# Fitting a two-helix minibinder to RimM

A phenylalanine sat on a loop just beyond the end of a strand, with a proline, a methionine and acidic side chains nearby. This was our site on the target, ribosome maturation factor RimM from a Saprospiraceae bacterium.

The target sequence: MDEFIAIGHTQKPHALTGELKVFVEEAYLEDFLQAPMVFLDLKGQKLPFFVEQVRGEGAMIVAFEDINSREDAEKISKKELFIRQQDLIPDTERQLPVKDLEYSDYIGFQIQDTQLGAVGVIEDIAELPQQEMAVVQYKEKEILIPLNQTWIVEVLEQQRIVLMDLPEGLLDL

The starting binder, 76 residues long: NGMTREELLAEVEQLAAILDALRAQMLRLREEMYEAGAAGDNRRFREAFAERRRVKAVYKTFRKRYFKVVFEWLDR

Computed backbone of the complex, before any changes:
Amino acid sequence: MDEFIAIGHTQKPHALTGELKVFVEEAYLEDFLQAPMVFLDLKGQKLPFFVEQVRGEGAMIVAFEDINSREDAEKISKKELFIRQQDLIPDTERQLPVKDLEYSDYIGFQIQDTQLGAVGVIEDIAELPQQEMAVVQYKEKEILIPLNQTWIVEVLEQQRIVLMDLPEGLLDL
Amino acid sequence: NGMTREELLAEVEQLAAILDALRAQMLRLREEMYEAGAAGDNRRFREAFAERRRVKAVYKTFRKRYFKVVFEWLDR
Repeated sequence: MDEFIAIGHTQKPHALTGELKVFVEEAYLEDFLQAPMVFLDLKGQKLPFFVEQVRGEGAMIVAFEDINSREDAEKISKKELFIRQQDLIPDTERQLPVKDLEYSDYIGFQIQDTQLGAVGVIEDIAELPQQEMAVVQYKEKEILIPLNQTWIVEVLEQQRIVLMDLPEGLLDL
Repeated sequence: NGMTREELLAEVEQLAAILDALRAQMLRLREEMYEAGAAGDNRRFREAFAERRRVKAVYKTFRKRYFKVVFEWLDR
């Protein structure tokens, strides 16, 4: 039996794209952003929904996966929002403000491979334990490239290039 | 009407469990990519990346069915 913690609620649809304004209590914001799924109370049932993107400057605007129209967004507007207790961040793993990671400074840099040349621009950093991954669009696919010291040849900061020696075939996936 | 409200809710619950399992599998494969990358193991990295892509495609298929059934259930 899942135990649910109320953390906020959905508000009105935002734009025509299926996005919604969402309120999340400050105490649970980190948990909301990291949870694998969140739950809305729909007709007395707690049903999972999956956050695709969060944006906004004060008001939190959320895109849920497969909620792609204002009509669909309206069906889940003004609903109580929950997270499973098992998905809460344990108190021992919560961190106060973290120092900026060195690799986050490279968002916007281009990865170039010593053999293939230009690969793509770092659009984001996926932060895994002990390994940062550059999120890059390559041939219209999102790929994750480890920012591995063994593979980084040089960072050319003035030119905004991360020069890498990537394993053969990595980009052919 | 092809399915009752109770049958729709049961399908919603089954699909939710499938999605939960597929997301867990994608997370495990991301961890495998991390470990392989840190070890410089190119074959292991490429295999995990390709498998994660396949699992993601399956996940998207079940996710579309899930929301179709959820919204049918809401409309009943």

That phenylalanine was the target's F50, and both binder helices lay against it. None of these binders was made or assayed, so all structures and binding effects are predictions. Each design was built from the best design so far and compared with it.

## 1. R23M

With R23M, in the first helix, the binder was predicted to bind far better. The arginine had touched target F50, hydrogen-bonded to the backbone of P36 and formed a salt bridge with E65. Methionine gave up those polar links and nestled against the target's P36, M37 and F50, suggesting that this greasy patch preferred an uncharged, flexible partner.

Elsewhere, binder L27 reached target P36 and binder F71 reached I76, while binder Y59 lost its hydrogen bond to E65 and binder V70 eased away from L47. M23 was carried forward.

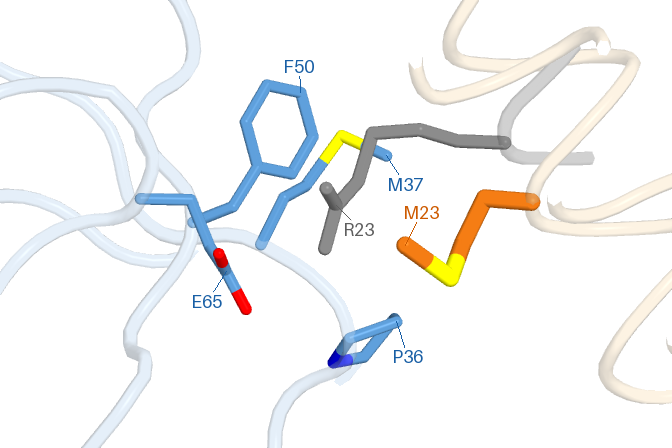
R23M beside target P36, M37, F50 and E65, with the old side chain gray, the new one orange and the target's residues blue. The close-ups each come from a single predicted structure, whose polar contacts are dashed; some don't hold up in repeat predictions, and the text doesn't count them.

## 2. Y59F

Predicted binding was stronger after Y59F, in the second helix. Either ring rested on target F50, but the tyrosine's hydroxyl had already lost its partner, target E65. Removing it probably spared the cost of holding an unpaired polar group in oily surroundings. F59 was kept.

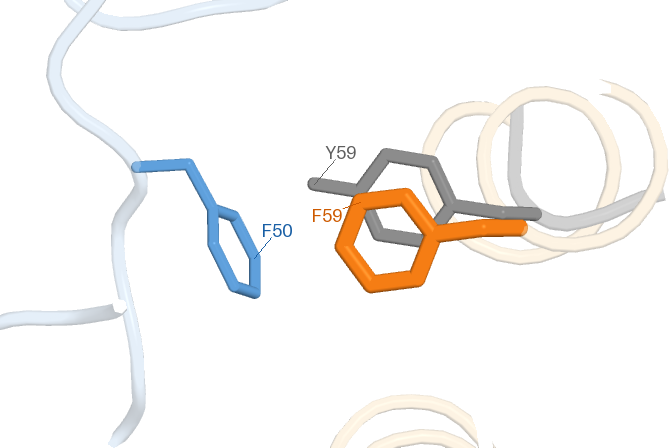
Y59F beside target F50.

## 3. F49H

F49H, in the binder's second helix, left predicted binding about the same. The phenylalanine had no lasting partner, whereas histidine touched target V135 and hydrogen-bonded to E142. These contacts, outside the main site, brought no evident benefit, and the binder kept F49.

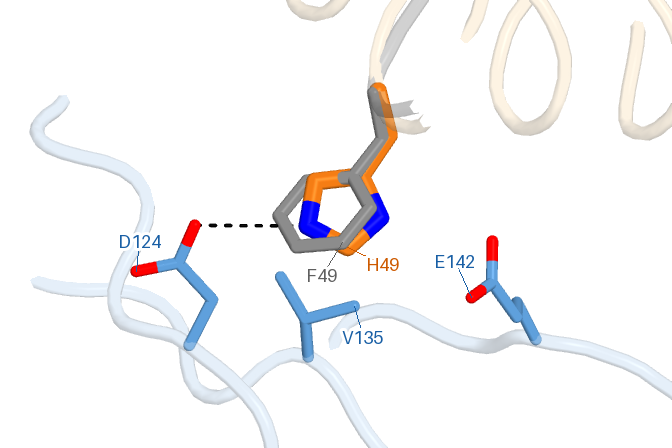
F49H near target D124, V135 and E142, with the old binder laid onto the new pose.

## 4. R5E, R30E and Y34R

Together, the first-helix replacements R5E, R30E and Y34R gave a design predicted to bind more tightly. Binder R5 had held a positive charge near target K43, and glutamate turned that repulsion into a salt bridge. Positions 30 and 34 had no stable contact just before or after the change, and binder L74 lost its backbone hydrogen bond to K43.

The charge reversal offered a plausible explanation, but it was not tested alone. All three replacements went forward.

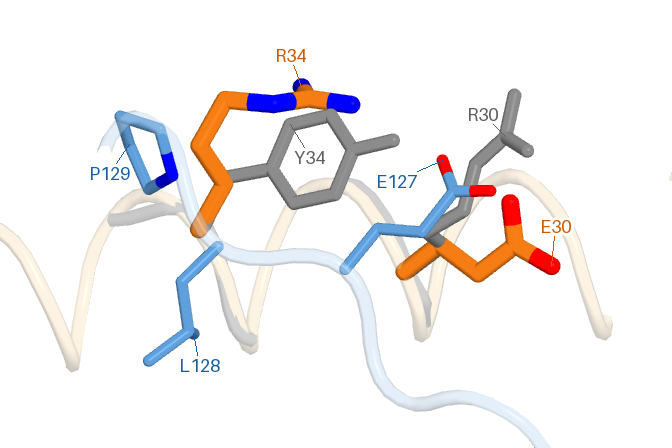
Y34R and R30E with target E127, L128 and P129, the old binder overlaid on the new pose.

## 5. G2N, E30G and F49L

The design combining G2N, E30G and F49L was predicted to bind worse. None of the old residues had steadily engaged the target, nor did N2 in the binder's opening loop. G30 grazed target L156, Q159 and I161, and L49 met target T114. Binder M33, N42 and F45 also found partners outside the main site.

Glycine may have destabilized the first helix, but the contacts did not explain the loss. The set was dropped.

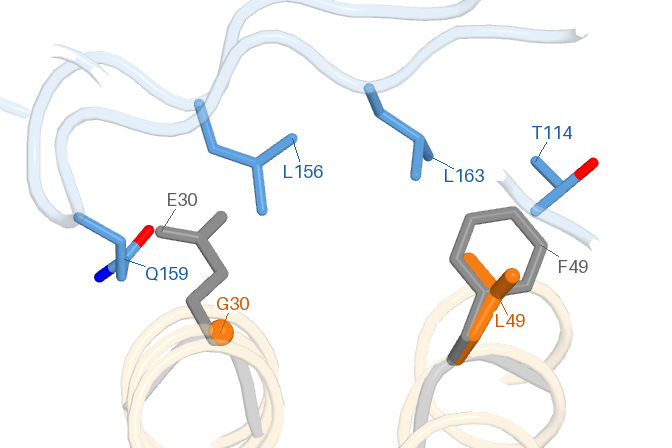
F49L and E30G near target T114, L156, Q159 and L163, with the old binder laid onto the new pose.

## 6. A39S

A39S made no appreciable difference to predicted binding. Neither alanine nor serine at this first-helix position held on to the target, so the added hydroxyl apparently had little to offer. Alanine stayed.

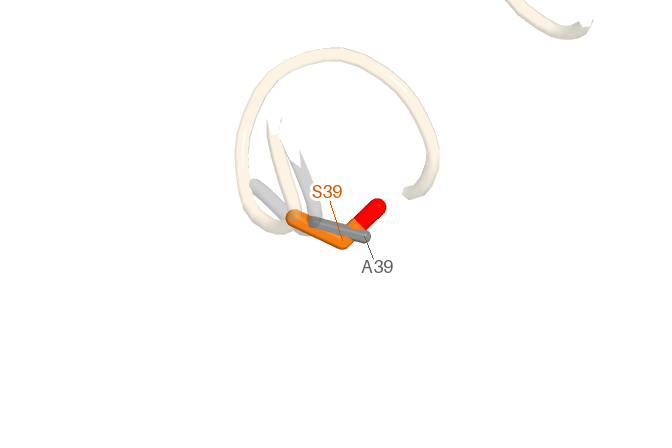
A39S, with the old binder overlaid on the new pose and no target residue near enough to draw.

## 7. W73Y

With W73Y, late in the second helix, the binder was predicted to bind about as well. Tryptophan had spread across target L42, K43, Q45 and L47. The smaller tyrosine retained only the packing and backbone hydrogen bond with K43, so the broader coverage seemed dispensable. The best design so far kept W73.

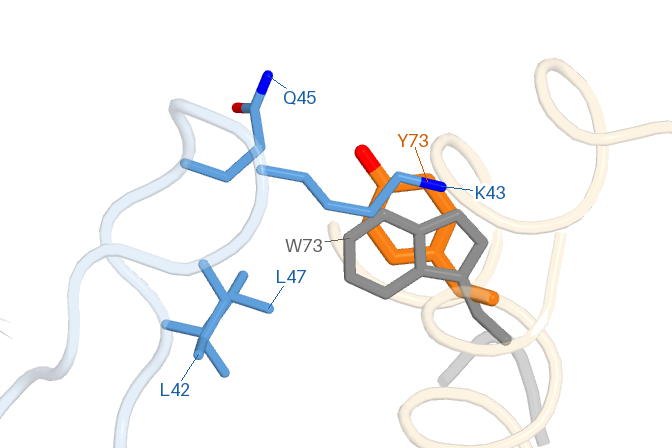
W73Y beside target L42, K43, Q45 and L47.

## 8. K64R

Predicted binding was essentially unchanged by K64R. From the second helix, lysine and arginine alike only brushed target D66, offering the same charge to a marginal contact. The replacement was not kept.

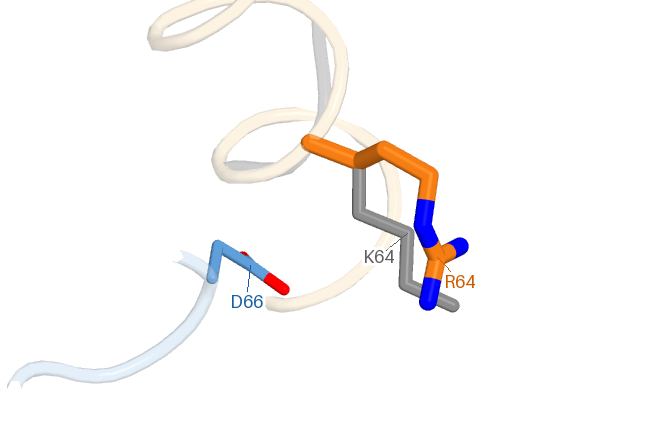
K64R beside target D66.

## 9. L27I

The L27I design was predicted to bind much like the best design so far. Both isomers leaned from the first helix onto target P36, which apparently accepted either branching pattern. Leucine remained.

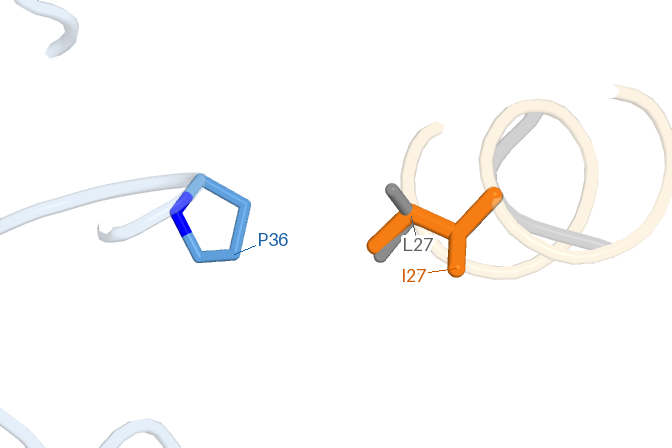
L27I beside target P36.

## 10. V70M

V70M, in the second helix, left predicted binding about level. Valine had skimmed target L42 and L47. The longer methionine settled against the target's L42 and F49, and binder L74 gained contact with target K75. Fuller packing earned no clear advantage, and V70 stayed.

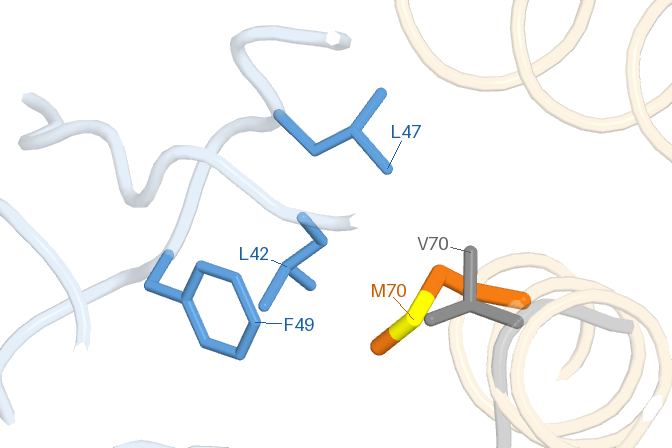
V70M among target L42, L47 and F49.

## 11. V12L, F59Y and T61P

Predicted binding was weaker with V12L, F59Y and T61P. The binder shifted, loosening the hold of position 12 on target L47 and of position 59 on target F50, although its D20 now reached M37. Position 61 had no steady partner either way.

Proline could have distorted the second helix, and F59Y undid an earlier gain, but the blame could not be apportioned. None was retained.

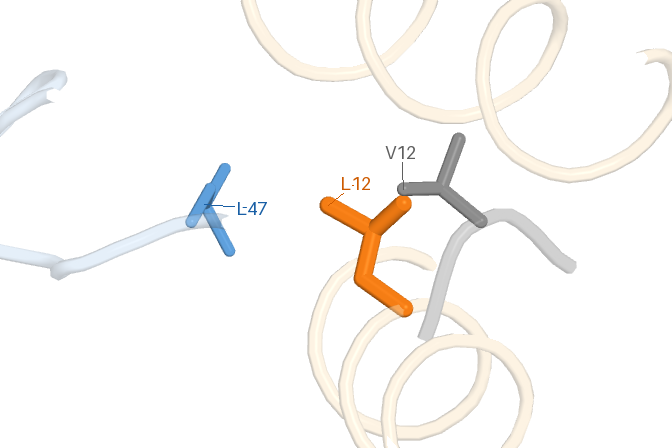
V12L beside target L47.

## 12. F49L

On its own, the binder replacement F49L had little effect on predicted binding. Leucine touched target T114 where phenylalanine had lacked a partner, and binder R34 hydrogen-bonded to the backbone of target Q159. The result suggested that F49L alone had not caused the loss in design 5. It was not carried forward.

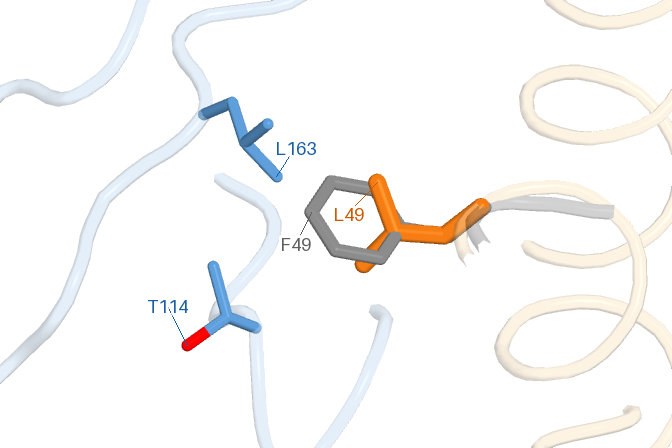
F49L near target T114 and L163, with the old binder laid onto the new pose.

## 13. V12W, E30Y and F67L

With V12W, E30Y and F67L, the design was predicted to bind far worse. Binder V12 had rested on target L47, E30 had been free, and F67 had spanned the target's F49, F50, D66 and I67.

The new binder could not be placed reliably, so its contacts were unknown. Crowding by tryptophan or loss of the central aromatic ring were only possible explanations. The set was discarded.

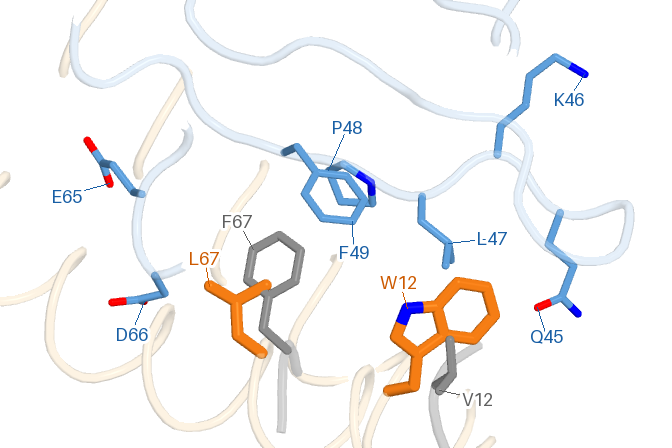
F67L and V12W with target Q45, K46, L47, P48, F49, E65 and D66.

## 14. F49A, R52Y and R53E

Predicted binding held about steady through F49A, R52Y and R53E. The pose moved, but these second-helix positions made no persistent target contact before or after, which may be why such large changes in size and charge were tolerated. None was adopted.

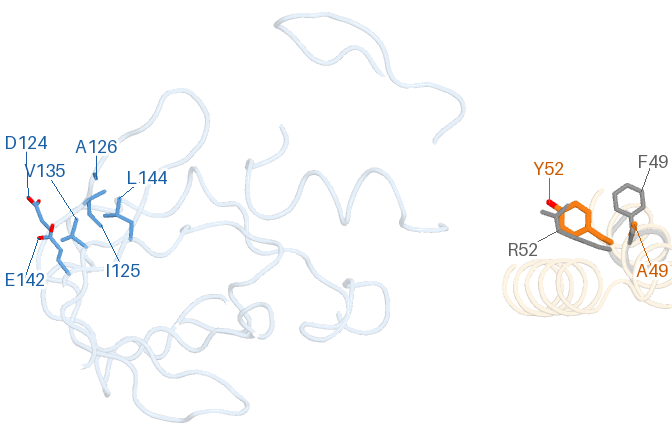
F49A and R52Y with target D124, I125, A126, V135, E142 and L144.

## 15. R63Y

A single replacement in the second helix, R63Y, made predicted binding far weaker. Arginine had lain against target F50 while forming salt bridges with E65 and D66. Tyrosine still touched these residues and hydrogen-bonded to the backbones of F50 and E65, but it carried no charge.

The pose shifted, separating binder F67 from target F50, binder F71 from target I76, and binder D75 from target K75. Hydrogen bonds apparently could not stand in for charge pairing at this acidic loop. R63 stayed.

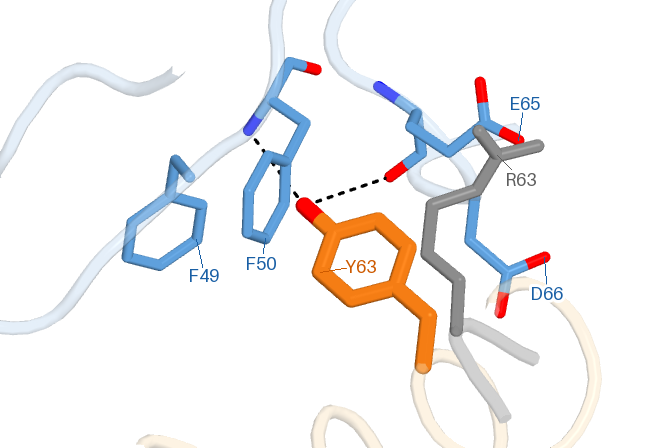
R63Y beside target F49, F50, E65 and D66.

## 16. V12I

After V12I, the binder was predicted to bind about as tightly as before. Both branched side chains reached from the first helix to target L47, and the extra carbon found no new partner. Valine was retained.

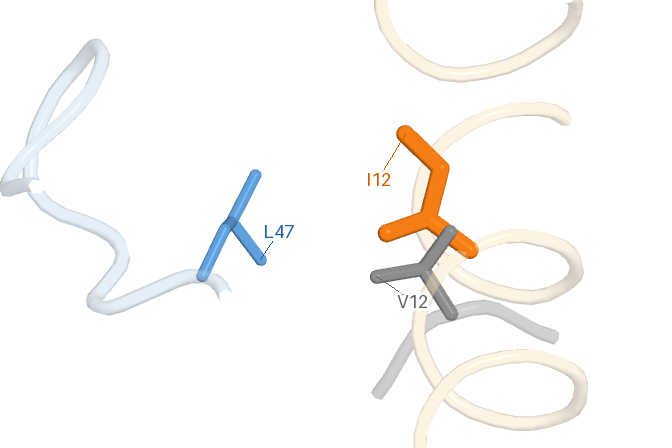
V12I beside target L47.

## 17. M23R, R34Q and F49V

The design carrying M23R, R34Q and F49V was predicted to bind far more weakly. Arginine at binder position 23 still touched target P36 and M37 and regained the hydrogen bond to the P36 backbone, but lost methionine's contact with F50. Binder Q34 newly met target Q159 and I161, while position 49 remained unengaged.

Returning a charge to the greasy patch was the likeliest cause given design 1, though it was not isolated here. All three were dropped.

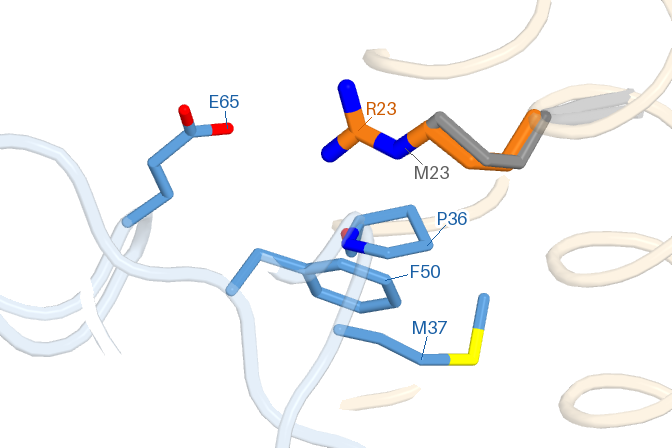
M23R beside target P36, M37, F50 and E65, with the old binder overlaid on the new pose.

## 18. L27Y, W73I and L74W

Predicted binding was far weaker with L27Y, W73I and L74W. Binder position 27 left target P36 for Q159. I73 still touched target L42 and K43 but lost Q45, L47 and the backbone hydrogen bond. W74 kept target L42 and traded K43 for K75, I76 and K79, hydrogen-bonding to the K75 backbone.

Binder F71 lost target I76, perhaps displaced by the bulky tryptophan. New contacts from binder E5 and R34 did not compensate. No one replacement could be blamed, and none was kept.

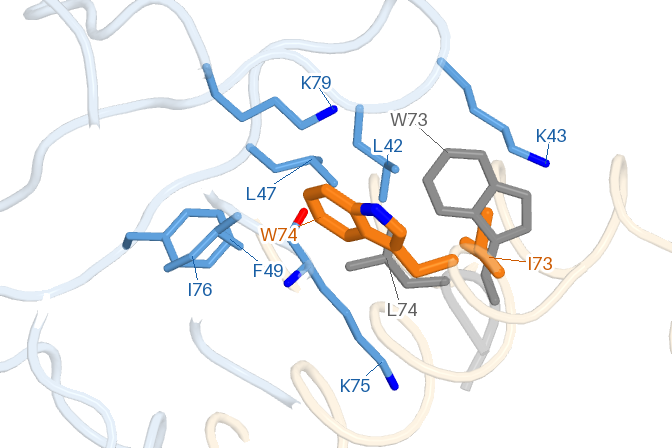
L74W and W73I among target L42, K43, L47, F49, K75, I76 and K79.

## The overall best and what the target wants

Design 4 ranked best, carrying R5E, R23M, R30E, Y34R and Y59F. It was predicted to bind far better than the start, and its interface was modelled with confidence.

Its sequence: NGMTEEELLAEVEQLAAILDALMAQMLRLEEEMREAGAAGDNRRFREAFAERRRVKAVFKTFRKRYFKVVFEWLDR

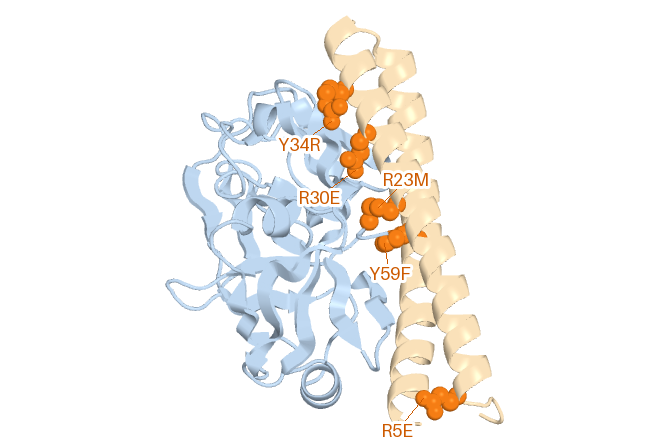
The whole final complex, with the target pale blue, the binder pale orange and side chains that differ from the start as orange spheres.

The predictions favored a nonpolar cover for target P36, M37 and F50, especially methionine at binder position 23 and phenylalanine at 59, alongside L19, L27 and F67. Beside that cover, they favored arginine at 63, facing target E65 and D66.

Binder E5, D20 and D75 paired with target K43, R84 and K75, and binder Y66, F71 and L74 extended the packing, though none of these was tested singly. There was room for valine or isoleucine at binder position 12, leucine or isoleucine at 27, valine or methionine at 70, and tryptophan or tyrosine at 73.

The predictions argued against arginine at 23 and tyrosine at 59 or 63. Less certainly, because the replacements came in groups, they disfavored glycine or proline within the helices, tryptophan at 12 or 74, and loss of the rings at 67 or 73. Extra contacts outside the main site brought no predicted gain.